Target, a response regulator from Geminicoccus: MAIERRSAPLRGRRILVAEDDFFAADDIVQALERAGAEVVGPASDLRQANQIARSGAIDGAILDVNLMGQLSFPVADTLAEHGVPFLFATGYDPAVLPYTYRDVPCFTKPVPAHAIVAAMAAARPLQAAH

Starting minibinder: SASVRRLRAYRGVIRSQRSLADLRRIRAYLREVLAEVEASPDGTEEDIAELRSLIALVEEAIRARQ

Predicted structure:
């Protein structure tokens, strides 16, 4: 089995992780790095996450729905405006995604490493025709 | 070393932790990583210094809550 030749499905990707819990962040970061990504962050609050989302320095993102007690949807809005694909992670807090983001993948934490990597690999940066 | 250098990015997350119990769990984890790096023939002085710096940050955060 040639596992090593396919062990970097996220090579060349620069992925924001917006997560305020140390171990949840570390789990996600390790999974992404094992898949070959460069991780930006982890960003622990909305201000930091939004600054990175505006920067043009990322081509993917994983957002906690609740970041330091605030909903991360303003960051999701910024990412959508910049054509950056993203997905949500959520704890046990029940969060109802806005209708706008109904088709965005949303995982319950702890997030299985293979699932998050597969979703990010399938999500390619879209053309920024806007 | 790449793994330890990555932990440097967690300073913001450590500073934002509000739970004393979580800070103690992070401290215990970082101490375990430090012990592994110190025992490893591949452990570098740079990695050890970085881990000690992160532990000091966590300890400062614990003191601030006591």
């Amino acid at each position: 089995m040639a596992i090593e030749r396919r062990s970097a499905p996220l090579r060349g990707r620069r992925i924001l992780v917006a997560e305020d819990d140390f171990f949840a962040a570390d789990d996600i970061v390790q999974a992404l790095e094992r898949a070959g990504a460069e991780v930006v962050g982890p960003a622990s609050d909305l201000r930091q996450a939004n600054q990175i989302a505006r920067s043009g320095a990322i081509d993917g993102a994983i957002l906690d729905v609740n970041l330091m007690g605030q909903l991360s949807f303003p960051v999701a809005d910024t990412l959508a405006e910049h054509g950056v694909p993203f997905l949500f992670a959520t704890g046990y807090d029940p969060a109802v995604l806005p209708y706008t983001y109904r088709d965005v993948p949303c995982f319950t934490k702890p997030v299985p490493a293979h699932a998050i990597v597969a979703a990010m690999a399938a999500a390619r940066p879209l053309q920024a025709a806007h | 070393s790449a793994s330890v250098r990555r932990l440097r990015a967690y300073r913001g997350v450590i500073r934002s932790q509000r739970s004393l119990a979580d800070l103690r769990r992070i401290r215990a984890y970082l101490r375990e990583v430090l012990a592994e790096v110190e025992a490893s023939p591949d452990g570098t002085e740079e990695d050890i210094a970085e881990l000690r710096s992160l532990i000091a940050l966590v300890e400062e955060a614990i003191r601030a809550r006591q």

All structures and binding outcomes described here were computed rather than measured.

## Trial 1: R6P/R25Y

Between R6P/R25Y and the starting sequence, predicted binding strongly favored the starting sequence. Binder R6, in helix 1, had lain against target V29, E33 and V39, forming a salt bridge with E33 and a hydrogen bond to the V39 backbone. Binder R25, in helix 2, had contacted target F23. The variant could not be placed reliably on the target. Proline cannot supply arginine's polar interactions and may have distorted the helix, although its effect was not separated from that of R25Y.

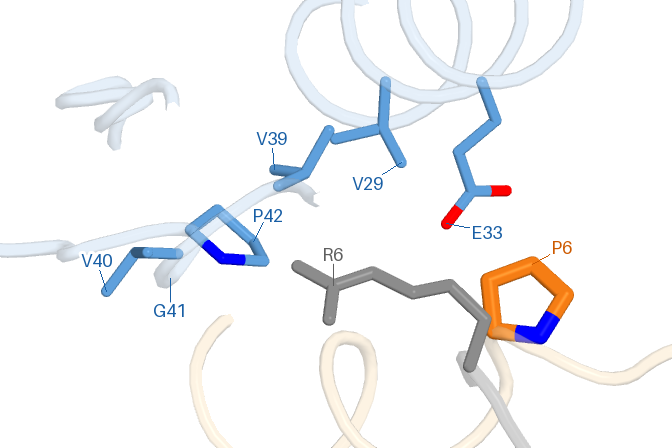
R6P overlaid on the parent pose near target V29, E33 and V39, with the old side chain gray, the new one orange and target residues blue. Here and below, any dashes link polar atoms that lie close in one sampled model; the text counts only contacts that most of the models share.

## Trial 2: Q17L/R18K

The model suggested that Q17L/R18K left affinity far lower than before. In the loop after helix 1, binder Q17 had hydrogen-bonded to the backbone of target D20, whereas R18 had made no consistent contact. The variant's binding mode was uncertain. Leucine has no side-chain amide, so loss of that bond is a likelier explanation than the charge-preserving mutation beside it.

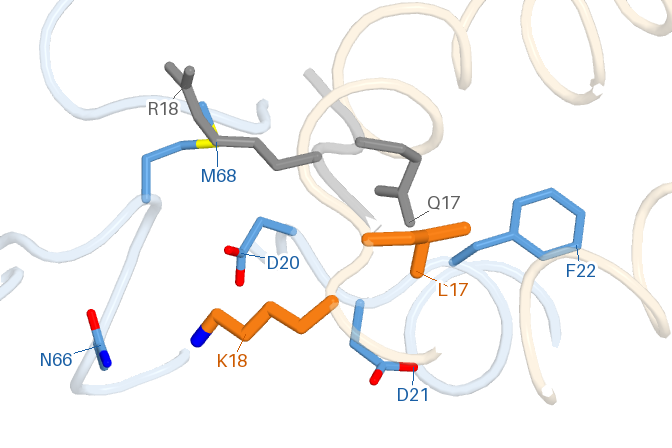
Q17L/R18K with target D20, D21, F22, N66 and M68.

## Trial 3: Y10D/V13P

Adding Y10D/V13P was expected to make binding much weaker. Both helix 1 residues had contacted target F22 and P42, and binder Y10 had also touched target A25 and hydrogen-bonded to D26. No dependable complex emerged. Aspartate would put negative charge near target D26 and proline tends to break helices, so either mutation could have been responsible.

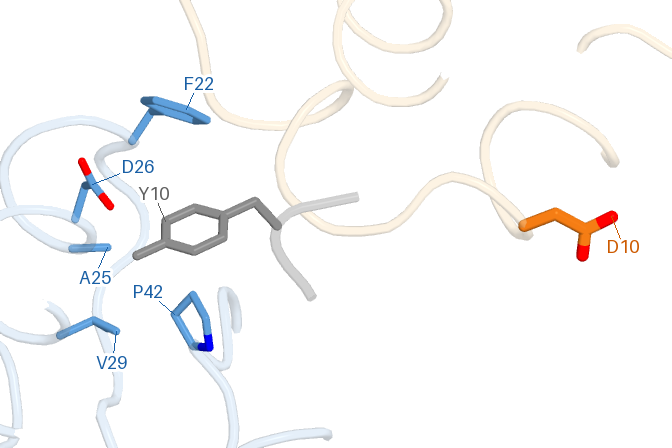
Y10D overlaid on the parent pose, with target F22, A25, D26 and P42.

## Trial 4: A9R/L20A

After A9R/L20A, the binder was predicted to hold the target more tightly than the parent sequence did. Binder A9, in helix 1, had only grazed target G41 and P42. The longer R9 formed a salt bridge with target E33 and a hydrogen bond to the V39 backbone, taking over both from binder R6. R6 in turn left target V39, paired with D26 and contacted Q30.

Two arginines now engaged separate acidic residues, which plausibly explains the gain. Position 20, in helix 2, had no persistent target contact before or after, but an indirect contribution was not excluded. Both mutations were carried forward.

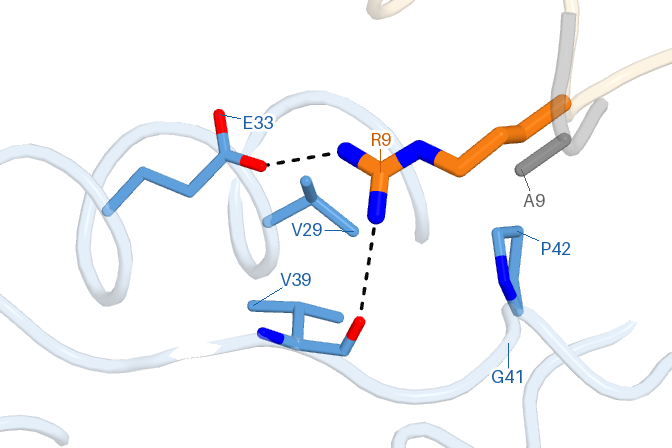
A9R with target V29, E33, V39, G41 and P42.

## Trial 5: Q17M/R25A

Comparing Q17M/R25A with the new parent sequence gave the parent a large advantage in computed binding. Binder Q17 had bonded to the target D20 backbone, and binder R25 had rested against target F23. The variant had no well-defined placement. Methionine approximates glutamine's length but lacks its amide, again suggesting a polar role for position 17, though shortening R25 may also have mattered.

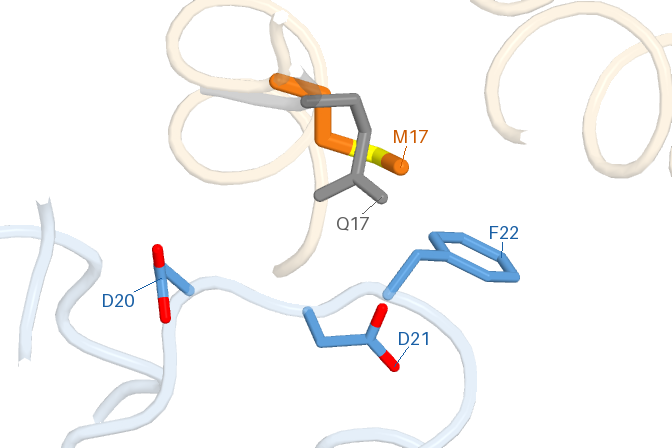
Q17M with target D20, D21 and F22.

## Trial 6: Y10N/R25Y

The model put affinity far lower with Y10N/R25Y. In the parent sequence, Y10 lay among target F22, D26, V29 and P42 and hydrogen-bonded to D26, while R25 met target F23. New contacts could not be assigned reliably. Asparagine can donate a hydrogen bond but is probably too small to cover the same surface as tyrosine. The share due to R25Y remained unknown.

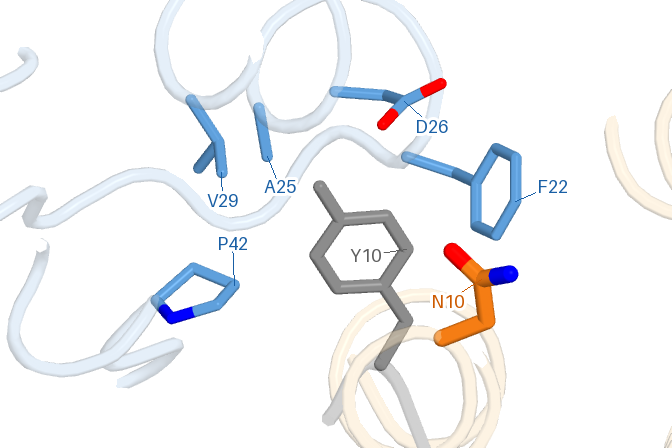
Y10N overlaid on the parent pose, with target F22, D26, V29 and P42.

## Trial 7: S16A/I26V

Introducing S16A/I26V was predicted to make binding tighter. At the end of helix 1, binder A16 kept serine's contact with target M68 but gave up a hydrogen bond to the D20 backbone. In helix 2, binder V26 met target F22 and F23, as isoleucine had. Elsewhere, binder Q17 gained contact with target F22 and a hydrogen bond to its backbone, while binder R25 largely lost touch with target F23.

The smaller side chains may have let the loop settle closer to the target, but neither mutation was tested alone. Both joined the parent sequence.

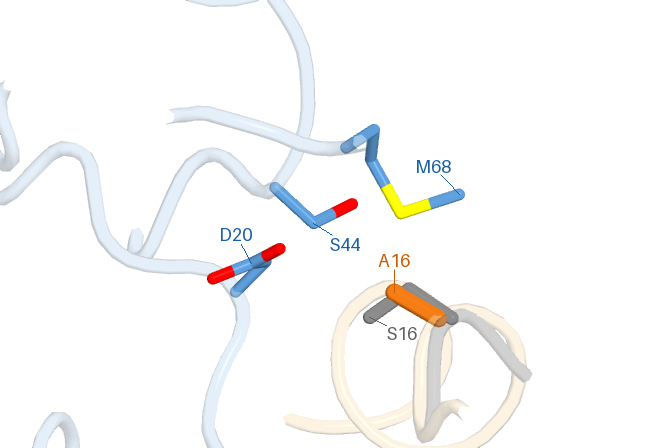
S16A with target D20, S44 and M68.

## Trial 8: R6K/R9L

With R6K/R9L, the modelled binder held on far more loosely than the parent sequence. Binder K6 formed a salt bridge with target E33, in place of arginine's bridge to D26 and contacts with V29 and Q30. Binder L9 only brushed target G41 and P42, losing the bonds to E33 and the V39 backbone. A lone lysine apparently could not do the work of both arginines.

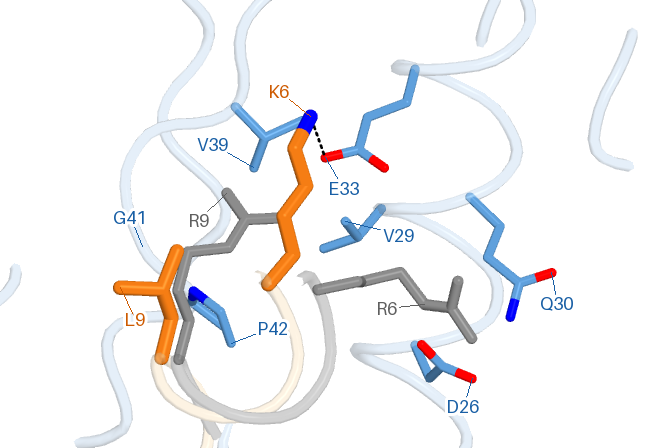
R6K/R9L with target D26, V29, Q30, E33 and V39.

## Trial 9: V13A/V26A

Set against V13A/V26A, the parent sequence was far ahead in predicted binding. Binder V13 had contacted target D21, F22 and P42, and binder V26 had contacted target F22 and F23. The variant's position on the target was unresolved. Trimming both valines probably removed too much nonpolar surface around target F22, even though a smaller reduction at position 26 had accompanied a gain.

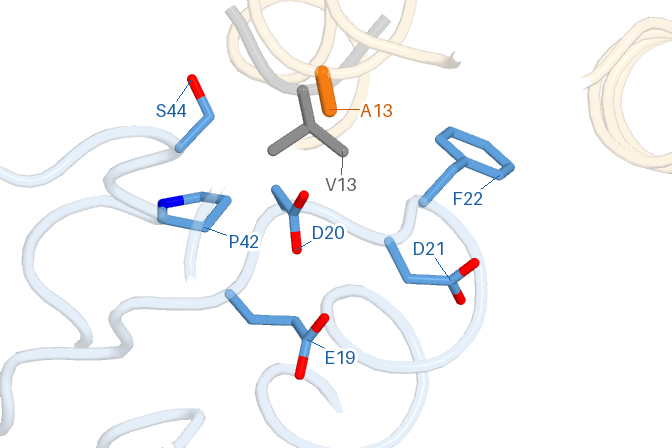
V13A with target D21, F22, P42 and their neighbors.

## Trial 10: R9Y/V13H

According to the model, R9Y/V13H left affinity much lower. Binder Y9 touched target V29 and P42 and hydrogen-bonded to E33, but the salt bridge and V39 backbone bond were gone. Binder H13 bonded to the target E19 backbone and contacted D20, F22, P42 and S44. Binder Y10 added interactions with target A25 and the D26 backbone, whereas Q17 lost its hold on target D20 and F22. The new contacts seemingly did not make up for those lost at positions 9 and 17.

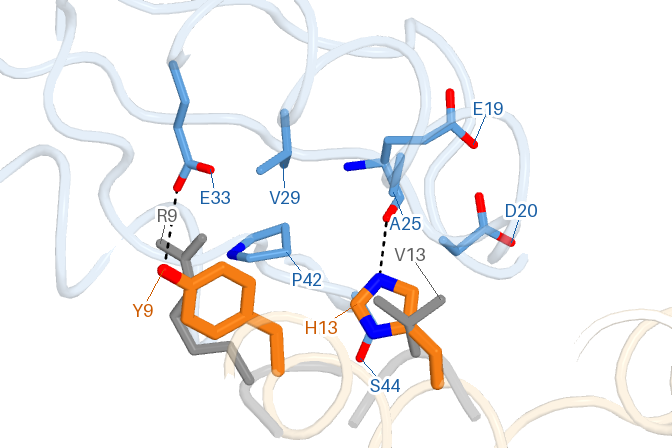
R9Y/V13H with target E19, D20, V29, E33, P42 and S44.

## Trial 11: L7Y/R25F

Adding L7Y/R25F was expected to weaken binding greatly. Binder L7, in helix 1, and R25 had made only marginal contact with target F22 and F23, respectively. Y7 now lay against target F22 and D26, and F25 against target F23. These added contacts did not explain the result.

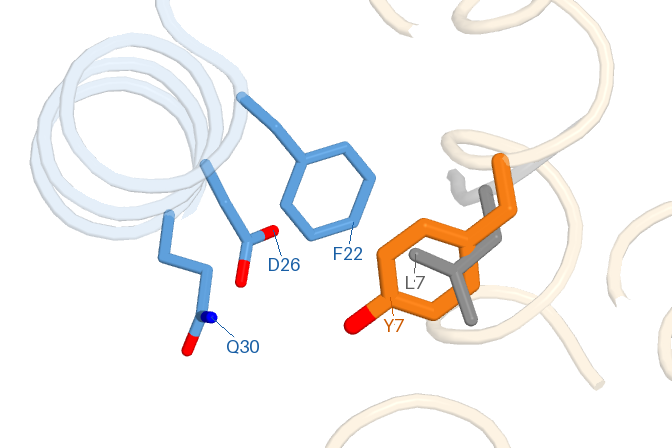
L7Y with target F22, D26 and Q30.

## Trial 12: R6Y/L30E

After R6Y/L30E, the binder's predicted hold was far looser than that of the parent sequence. Binder R6 had paired with target D26, and L30, in helix 2, had skimmed target F22. No trustworthy arrangement was obtained. Removing a positive charge and adding a negative one probably suited this acidic surface poorly, and glutamate may also have disturbed the binder's own packing.

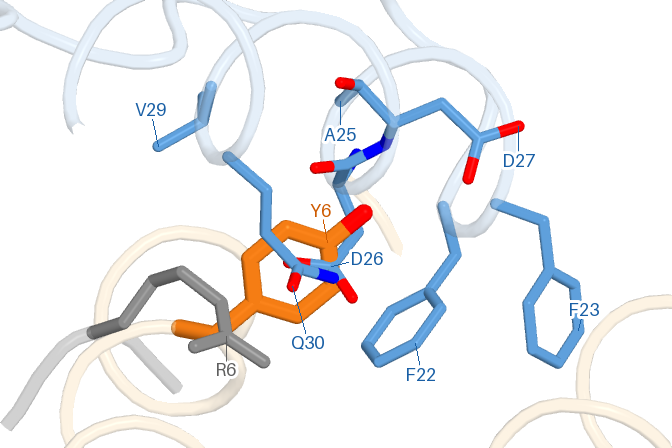
R6Y overlaid on the parent pose, with target D26, V29 and Q30.

## Trial 13: Y29F/L30A

Between Y29F/L30A and the parent sequence, computed binding heavily favored the parent. Binder Y29, in helix 2, had rested against target F22 and F23, with L30 at the fringe of the interface. The variant could not be positioned with confidence. Phenylalanine keeps the ring, and Y29 had shown no hydrogen bond to the target, so the contacts did not readily explain so large a loss. The hydroxyl or the leucine may have supported the binder's fold.

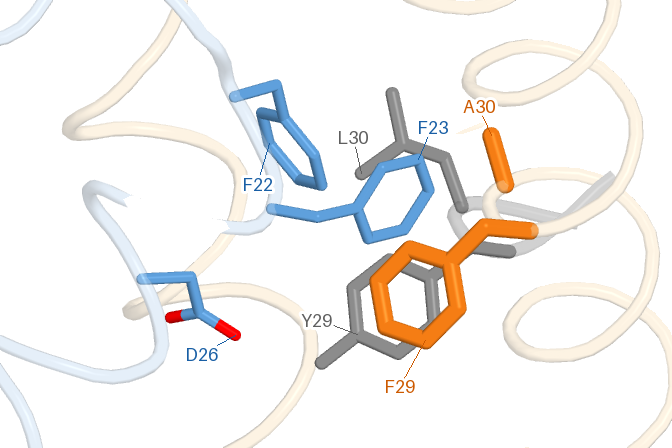
Y29F/L30A with target F22, F23 and D26.

## Trial 14: I14H/A16K

The model indicated that I14H/A16K lowered affinity sharply. Binder I14, in helix 1, had contacted target F22, and binder A16 had contacted target M68. The variant's contacts were uncertain. Both mutations put polar groups where nonpolar side chains had met, and lysine may also have been too long for the space that alanine occupied.

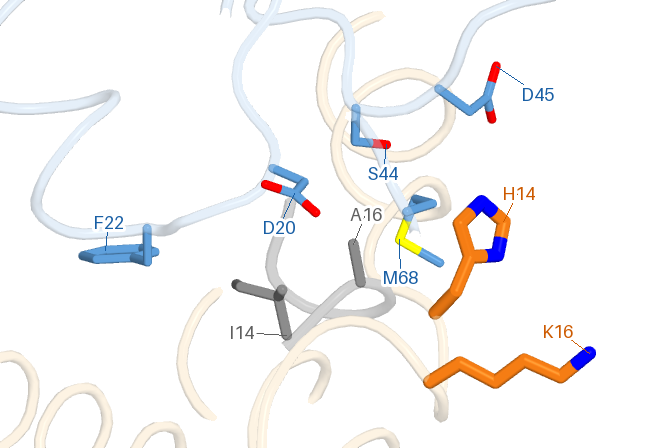
I14H/A16K overlaid on the parent pose, with target D20, F22, S44, D45 and M68.

## Trial 15: I14F/V26F

Introducing I14F/V26F was predicted to make binding far weaker. Binder I14 and V26 had approached target F22 from different helices, with V26 also reaching F23. No reliable bound structure resulted. Since both positions stayed hydrophobic, crowding by one or both new rings is a reasonable inference.

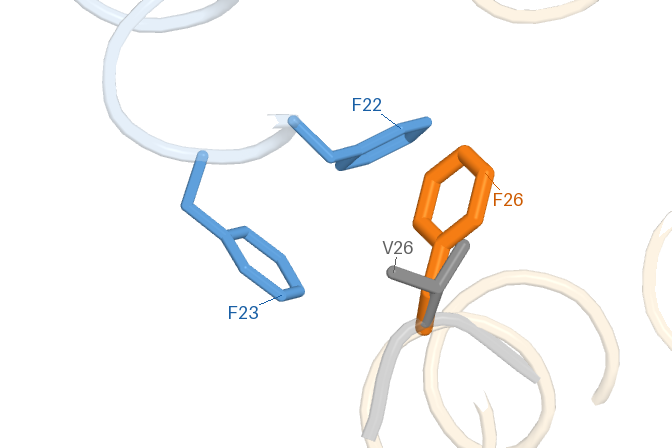
V26F overlaid on the parent pose, with target F22 and F23.

## Trial 16: L7Y/V13Y

With L7Y/V13Y, the binder was modelled as holding the target much less tightly than the parent sequence did. Binder Y7 made fuller contact with target F22 than leucine had. Y13 kept valine's partners, added target E19, D20, A25 and S44, and hydrogen-bonded to the E19 backbone. Binder R9 gained target P42 but lost its V39 backbone bond, while binder R6 and A16 lost target V29 and M68, respectively. As in trial 10, a ring at position 13 may have made local contacts at the expense of the wider fit.

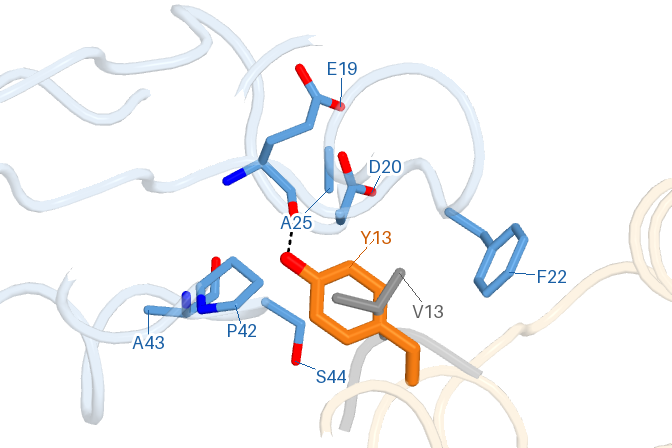
V13Y with target E19, D20, F22, A25, P42 and S44.

## Trial 17: A16G/Y29D

Against A16G/Y29D, the parent sequence had a wide advantage in predicted binding. The mutations removed the methyl group that had met target M68 and the ring that had met target F22 and F23. The resulting complex was poorly defined. Glycine may have loosened the end of helix 1, and aspartate was probably a poor partner for the two phenylalanines.

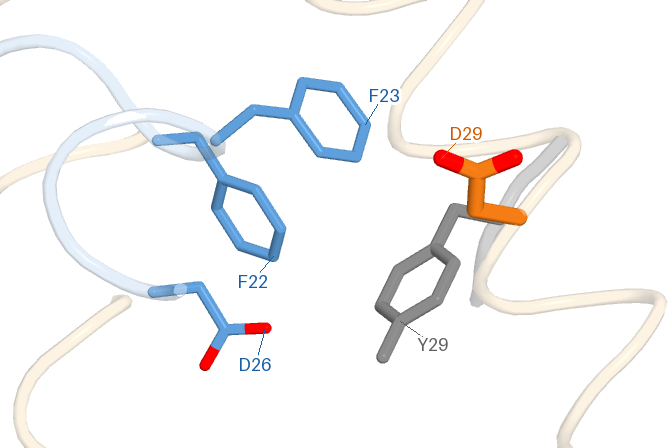
Y29D overlaid on the parent pose, with target F22, F23 and D26.

## Trial 18: Y10H/V26I

The model suggested that Y10H/V26I left affinity far below that of the parent sequence. Binder Y10 had contacted target F22, V29 and P42 and hydrogen-bonded to D26, while V26 had met target F22 and F23. The variant's placement was unreliable. Isoleucine had been accommodated at position 26 earlier, so the shorter, more polar histidine is the likelier main cause, although the reversion may have contributed.

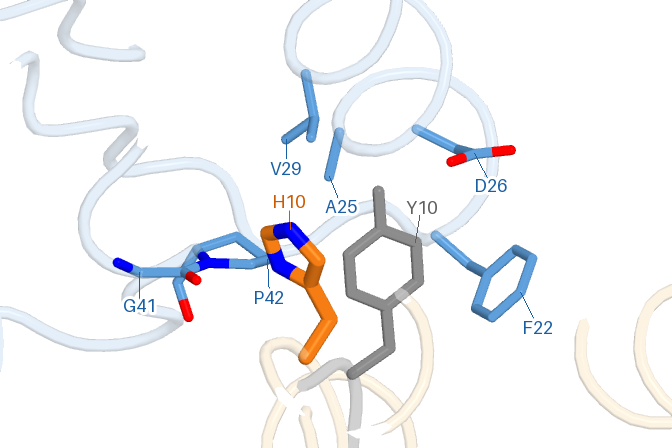
Y10H overlaid on the parent pose, with target F22, D26, V29 and P42.

## Final design and target preferences

The best design came from trial 7 and carried A9R/S16A/L20A/I26V. Its predicted binding was far better than that of the starting sequence, and its interface was modelled with confidence.

Final sequence: SASVRRLRRYRGVIRAQRSAADLRRVRAYLREVLAEVEASPDGTEEDIAELRSLIALVEEAIRARQ

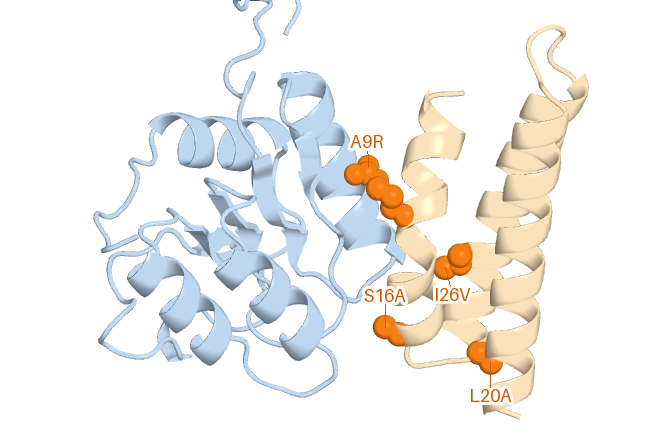
The final complex, with the target pale blue, the binder pale orange and the side chains changed from the start as orange spheres.

The predictions favored a binder that surrounds target F22 and F23 with closely fitting nonpolar groups: medium-sized aliphatic side chains at binder positions 13, 14 and 26, and tyrosine rings at 10 and 29. Y10 also supplied a hydrogen bond to target D26. Beside this patch, they favored arginines at binder positions 6 and 9, paired with target D26 and E33, with R9 also bonding to the V39 backbone. Toward the loop, the preferred design had the binder G12 backbone bonded to target S44, a small alanine at 16 against target M68, and glutamine at 17 bonded to the backbones of target D20 and F22.

The predictions disfavored variants that put proline in helix 1, removed either interface arginine or the Q17 amide, or made the residues around target F22 more polar, much smaller or much bulkier. Extra aromatic contacts were no guarantee of improvement. Because mutations were always made in pairs, these preferences for individual positions remain inferences.